# Editing a nanobody against a DUF1798 family protein

Target, a DUF1798 family protein from Bacillales: MTLYQQTTALLEVCEGCLTRFFTMREQAAVPDFFTDVKPFADEWQPQVNDWAQAATAWLADHPQKYMHAVQIESAKEGLNQVIVQSFYKETSKKRFTDTVFAARYTLNSLQKLLEVQ

Starting nanobody: EVQLVESGGGLVQTGDSLRLSCAASGSTSSFFSMAWFRQAPGKQRELVARVFANGLANYADFAKVRFTISRDTAKQTVYLQMSSLRPEDTAVYYCAVYTGIHTYWGQGTQVTVSS

The predicted pose of the binder on its target:
Amino acid sequence: MTLYQQTTALLEVCEGCLTRFFTMREQAAVPDFFTDVKPFADEWQPQVNDWAQAATAWLADHPQKYMHAVQIESAKEGLNQVIVQSFYKETSKKRFTDTVFAARYTLNSLQKLLEVQ
Amino acid sequence: EVQLVESGGGLVQTGDSLRLSCAASGSTSSFFSMAWFRQAPGKQRELVARVFANGLANYADFAKVRFTISRDTAKQTVYLQMSSLRPEDTAVYYCAVYTGIHTYWGQGTQVTVSS
């Protein structure tokens, strides 16, 4: 996958995590760790890490005024948290949504920079 | 409730092609993604490919060249076209669909690739 495709996939994951979180809360649902949580996390956390490496490398080759490796690292950590936290209705609503929105903002900003190429 | 009907597995020889199908039905007509996983004897279940509602596909490294995932959104069916099959592709292949609350899994279909 290109960095653009990786970034776009993680934007879709953000939207899926938002939908999951609010649906779990609305329905007072309980996830199944082995059929829901673990497979999703095992799929996506490596891809978040791979994305962060590729994005950091790209920024090293294409210096930007308002985006640096520290924002990529923050988004990586946030995405890794929300991938799991989205399943659990007990996660703080404010903390969860703030984390997803911050990661989504970084992903959208990077996607726009990649489109200019 | 989501029901999954998998098909297309079987015994084939090295170099052959197979097309797996999984039809999803139930109380929802839309899923944000559909995927194929596989599990070989003695190994953990692993992603093969995923396709999102917008058509974006994601592949495991071993599948990138030889496999193609696609979906028919109107039929809520996901396909896995496998080509140049190898003995190491021998596994039970599982369909998965994602509804925003839960992952629903198919029963699996056996693919066996002989030399």

The site was a mostly helical surface of the target, including M1, Q5, A9, E12, G16 and R20 near the N terminus, T35, D36, F40, E43 and W44 further along, and F87. Numbering is sequential along each chain and follows no antibody scheme. All structures and outcomes here were computed, and none was checked by experiment.

Each candidate was made from and compared with the reference, the best design up to that point. The first reference was the starting nanobody, which could not be placed reliably on the target.

## The three binding loops

The edit F32→L, in the binder's CDR1, was predicted to render it less sticky toward the target. Neither version had a dependable pose, so contacts could not explain the loss.

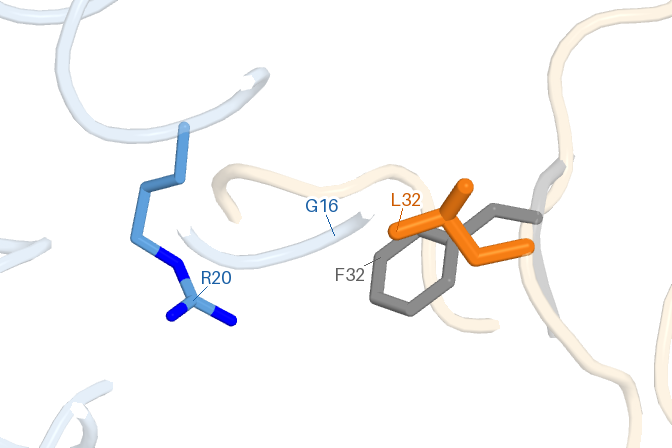
F32→L is shown with target G16 and R20, the old side chain in gray, the new in orange and target residues in blue. Throughout, dashed lines are the polar contacts of just the one model drawn; the description keeps to bonds found in a majority of the models.

Edited by F31→I and F32→L in CDR1 and G100→L in CDR3, the binder was expected to bind less strongly. Two rings and a flexible glycine had become branched hydrophobic residues, but placement stayed uncertain and no single edit could be blamed.

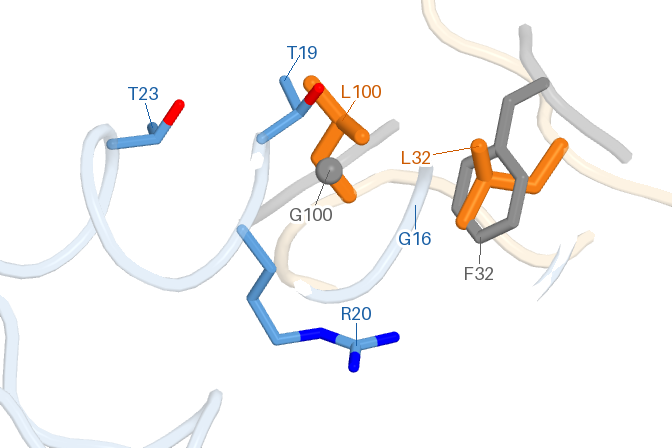
G100→L and F32→L are shown with target G16, T19, R20 and T23.

Carrying A53→D in CDR2, the modelled complex appeared less stable than the reference. With the pose still unsettled, the new negative charge could not be tied to any target residue.

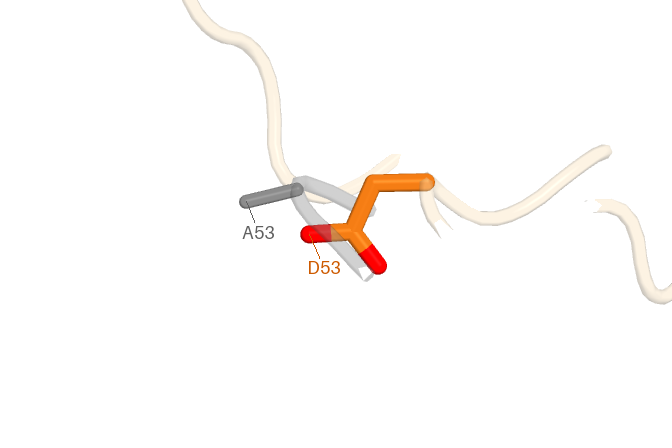
A53→D is shown, with no target residue near enough to draw.

Next, F32→L together with I101→L in CDR3 lowered predicted binding. Again there were no trustworthy contacts to interpret, and the starting nanobody remained the reference.

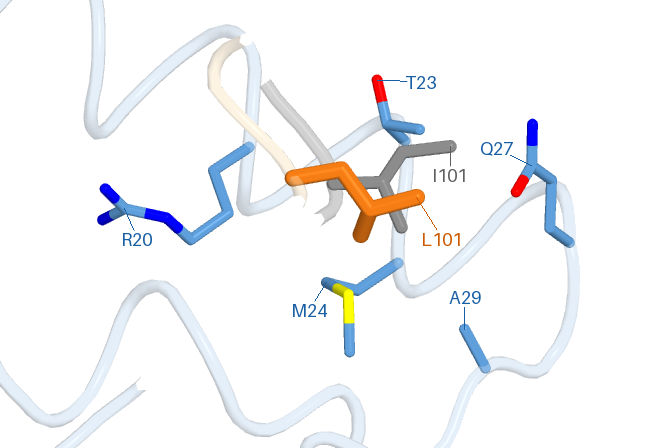
I101→L is shown with target R20, T23, M24, Q27 and A29.

## Target W44 and the N-terminal helix

When the binder took on S33→Y in CDR1 with L56→V and N58→I in CDR2, its predicted engagement was greatly enhanced. A defined pose emerged. Binder Y33 rested against target W44, I58 lay against target M1, Q5 and A9, and V56 just grazed target T8 and E12.

Tyrosine offers a tryptophan a broad ring that serine lacks, and isoleucine suits methionine and alanine better than polar asparagine does. These contacts plausibly anchored the binder, although the edits' shares could not be separated. All three were carried forward in the new reference.

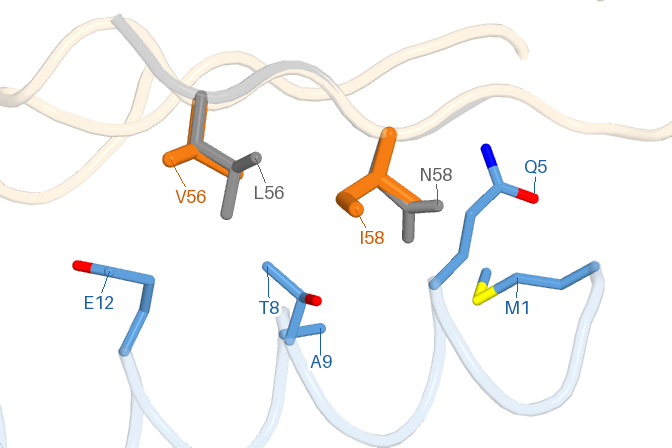
N58→I and L56→V are shown with target M1, Q5, T8, A9 and E12, the old binder laid onto the new pose.

Here is what Y33→F with I58→N did to this binder: predicted affinity fell sharply. The pose became uncertain, and with it the packing against target W44, M1, Q5 and A9. The missing hydroxyl, the return of a polar amide at position 58, or both could have been responsible.

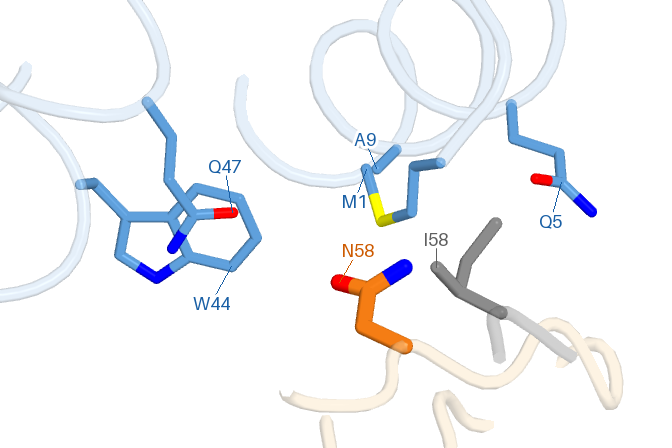
I58→N is shown with target M1, Q5, A9, W44 and Q47.

The pair Y33→T and N54→S was predicted to leave the binder less sticky. Threonine kept no lasting contact where tyrosine had met target W44, probably because it was too short. In CDR2, serine retained asparagine's hydrogen bond to target E12. Elsewhere, binder I58 lost target Q5, while binder Y98 and I101 gained packing against target R20 and T23, respectively, suggesting a shifted fit.

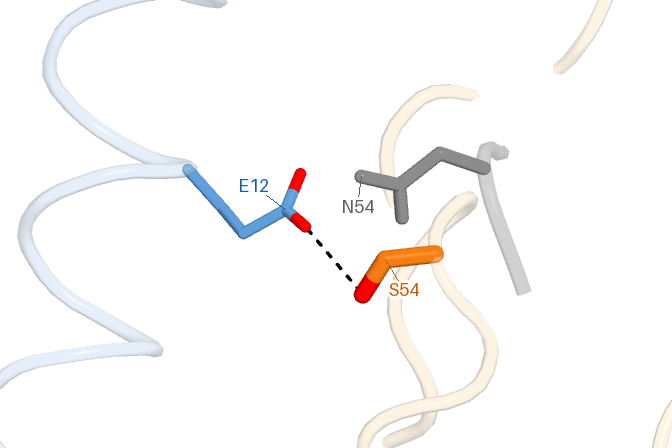
N54→S is shown with target E12.

## Around target E12 and D36

Edited by A53→D and I101→L, the binder was expected to bind far more strongly. Binder I101 had touched target D36, and leucine kept that contact while also reaching target F87, a suitable hydrophobic partner. Binder Y33 gained a hydrogen bond to target W44, and binder Y59 a backbone hydrogen bond to target Q5.

Binder A53 had made no steady contact, whereas D53 sat near the like charge of target E12, normally an unfavorable arrangement. The new contacts may have outweighed that cost, but neither edit was isolated in this background. The candidate became the reference. Both edits had appeared in earlier losing candidates, a reminder that an edit is judged in the context of its neighbors.

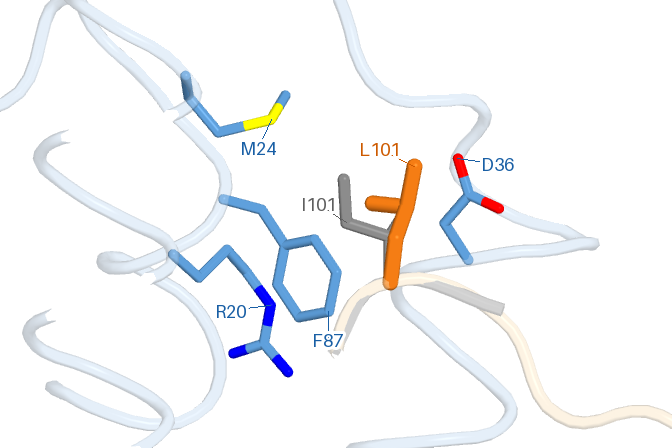
I101→L is shown with target R20, M24, D36 and F87.

Carrying N54→S alone, the modelled complex appeared more stable than the reference. The hydrogen bond to target E12 persisted, and binder V56 now packed against that glutamate too. The smaller serine perhaps let CDR2 settle closer. This edit was kept, and it suggested that Y33→T had caused the earlier paired loss, though the background had since changed.

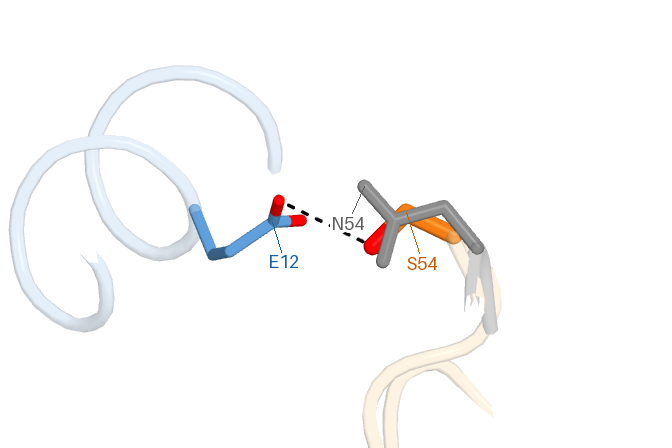
N54→S is shown beside target E12.

## Target G16, R20 and F40

Here F32→L, on its own, lowered predicted binding steeply. Phenylalanine had spanned target E12 and G16, while leucine touched only G16. Glycine leaves an open patch on a helix, which a flat ring probably covered better. Binder Y59 also lost its bond to target Q5, and binder D53 was no longer close to E12, a relief from like charge that did not rescue the candidate.

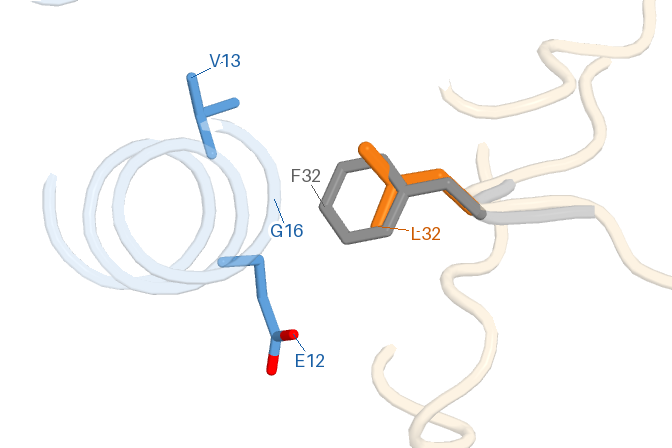
F32→L is shown with target E12, V13 and G16.

When the binder took on Y98→F in CDR3, its predicted engagement was impaired. The ring still lay against target F40, but without the hydroxyl its hydrogen bond to target R20 was gone. The bond from binder Y33 to target W44 disappeared as well. Position 98 thus seemed to use both parts of tyrosine.

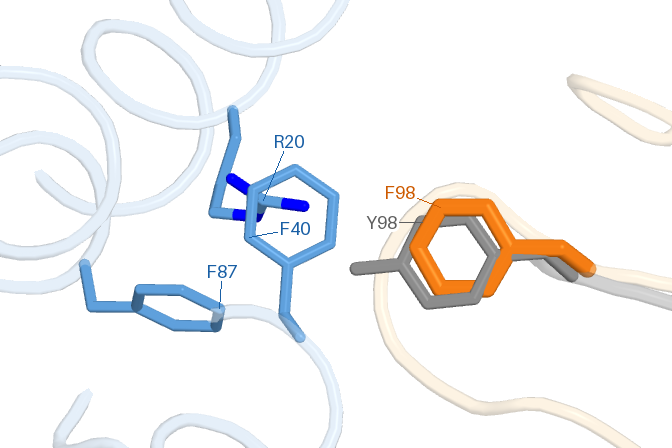
Y98→F is shown with target R20, F40 and F87.

The effect of S29→D with F32→L, both in CDR1, was to lower computed affinity. Position 29 had no persistent target partner as either residue. Leucine again held target G16 but not E12, and binder D53 again lost its proximity to E12. The loss was milder than with F32→L alone, which the new aspartate's lack of contacts left unexplained.

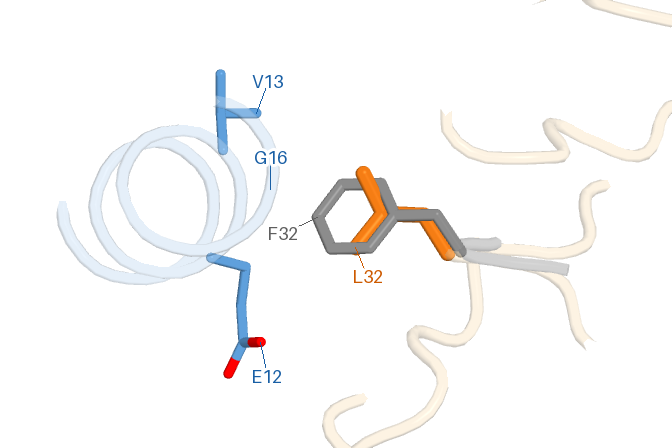
F32→L is shown beside target E12, V13 and G16.

## Between the target's helices

The edit Y33→V was predicted to render the binder much less sticky. Tyrosine had both packed against and hydrogen-bonded to target W44, and with valine no reliable pose remained. A short, branched side chain presumably could supply neither the ring's reach nor its polar tip.

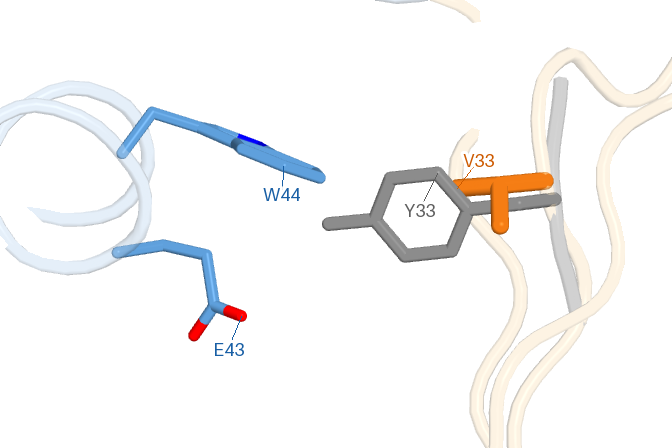
Y33→V is shown with target E43 and W44.

Edited by F32→L, Y98→F and G100→L, the binder was expected to bind far less strongly. Position 32 traded target E12 and G16 for F40, while position 98 lost both target R20 and F40. Binder L100 kept glycine's backbone hydrogen bond to target R20 and added packing against T19 and R20.

Binder L101 gained target M24, binder H102 switched its hydrogen bond from the backbone of target T35 to D36, and binder Y59 lost target Q5. Binder D53 also left the vicinity of target E12. The interface had apparently rearranged, and the added CDR3 contacts did not make up for those lost.

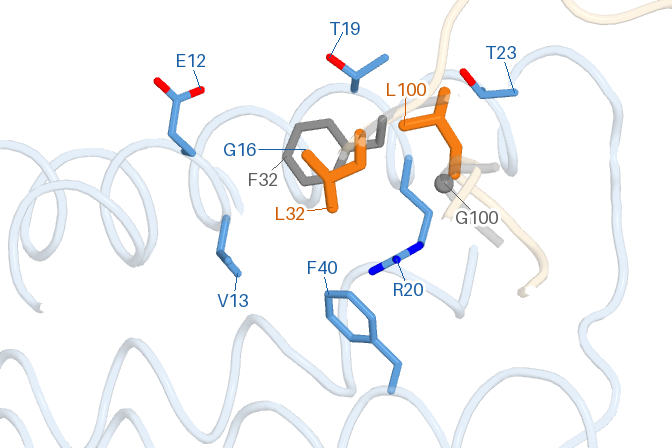
G100→L and F32→L are shown with target E12, V13, G16, T19, R20, T23 and F40.

Carrying F32→S, F52→V and Y98→L, the modelled complex appeared far less stable than the reference. In CDR2, binder F52 had bridged target A9, E12 and W44, while binder F32 had covered target E12 and G16, and binder Y98 had engaged target R20 and F40. With a ring removed from each loop, the binder could no longer be placed with confidence. The individual contribution of F52 remained unknown.

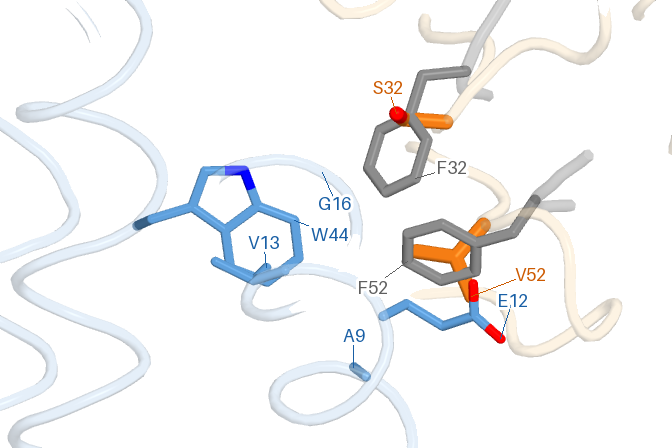
F52→V and F32→S are shown with target A9, E12, V13, G16 and W44.

Here R50→P, in CDR2, greatly lowered predicted binding. Arginine had formed a salt bridge with target E43 and leaned against target W44, and the proline candidate had no settled pose. Proline removes both charge and reach, and it may also have distorted the backbone.

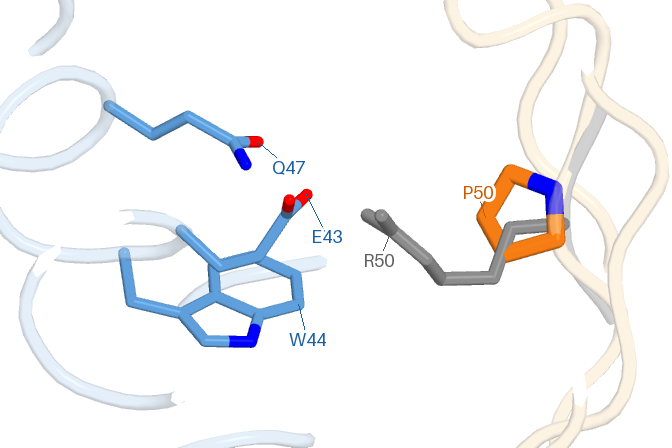
R50→P is shown with target E43, W44 and Q47, the variant laid onto the earlier design's pose.

When the binder took on S30→R and F32→L in CDR1, its predicted engagement was severely impaired. Neither residue at position 30 held on to the target, and leucine once more kept only target G16. Binder D53 and V56 fell away from target E12, and binder Y59 lost its bond to target Q5. This resembled F32→L alone, so the arginine's role was unclear.

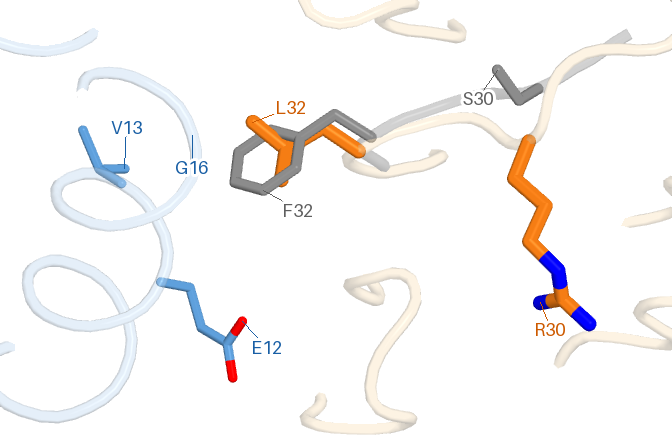
F32→L and S30→R are shown with target E12, V13 and G16.

## The whole interface

The best design carried S33→Y, A53→D, N54→S, L56→V, N58→I and I101→L. It had a confidently modelled interface and was predicted to bind far better than the start.

Its sequence: EVQLVESGGGLVQTGDSLRLSCAASGSTSSFFYMAWFRQAPGKQRELVARVFDSGVAIYADFAKVRFTISRDTAKQTVYLQMSSLRPEDTAVYYCAVYTGLHTYWGQGTQVTVSS

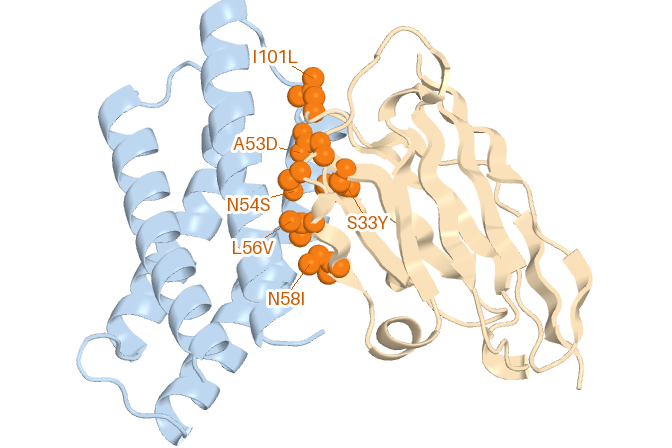
The final complex is shown with the target in pale blue, the binder in pale orange and side chains that differ from the start as orange spheres.

The predictions favored aromatic side chains across the binder's loops: phenylalanine at 32 over target E12 and G16, tyrosine at 33 against target W44, and tyrosine at 98 between target R20 and F40. Single edits supported all three. Arginine at 50 suited target E43 and W44, though it was compared only with proline. A small hydrogen-bonding serine was preferred at 54, facing target E12.

Grouped edits gave less direct support for hydrophobic residues elsewhere: binder F52 against target A9 and W44, V56 beside target E12, I58 against target M1 and A9, and L101 reaching target F87. Binder D53 was tolerated near target E12, without evidence that its charge helped.

The predictions argued against shrinking the interface rings, stripping the tyrosine hydroxyls or placing proline at 50. Added charges at binder positions 29 and 30 found no steady partner and did not make up for a lost ring at 32.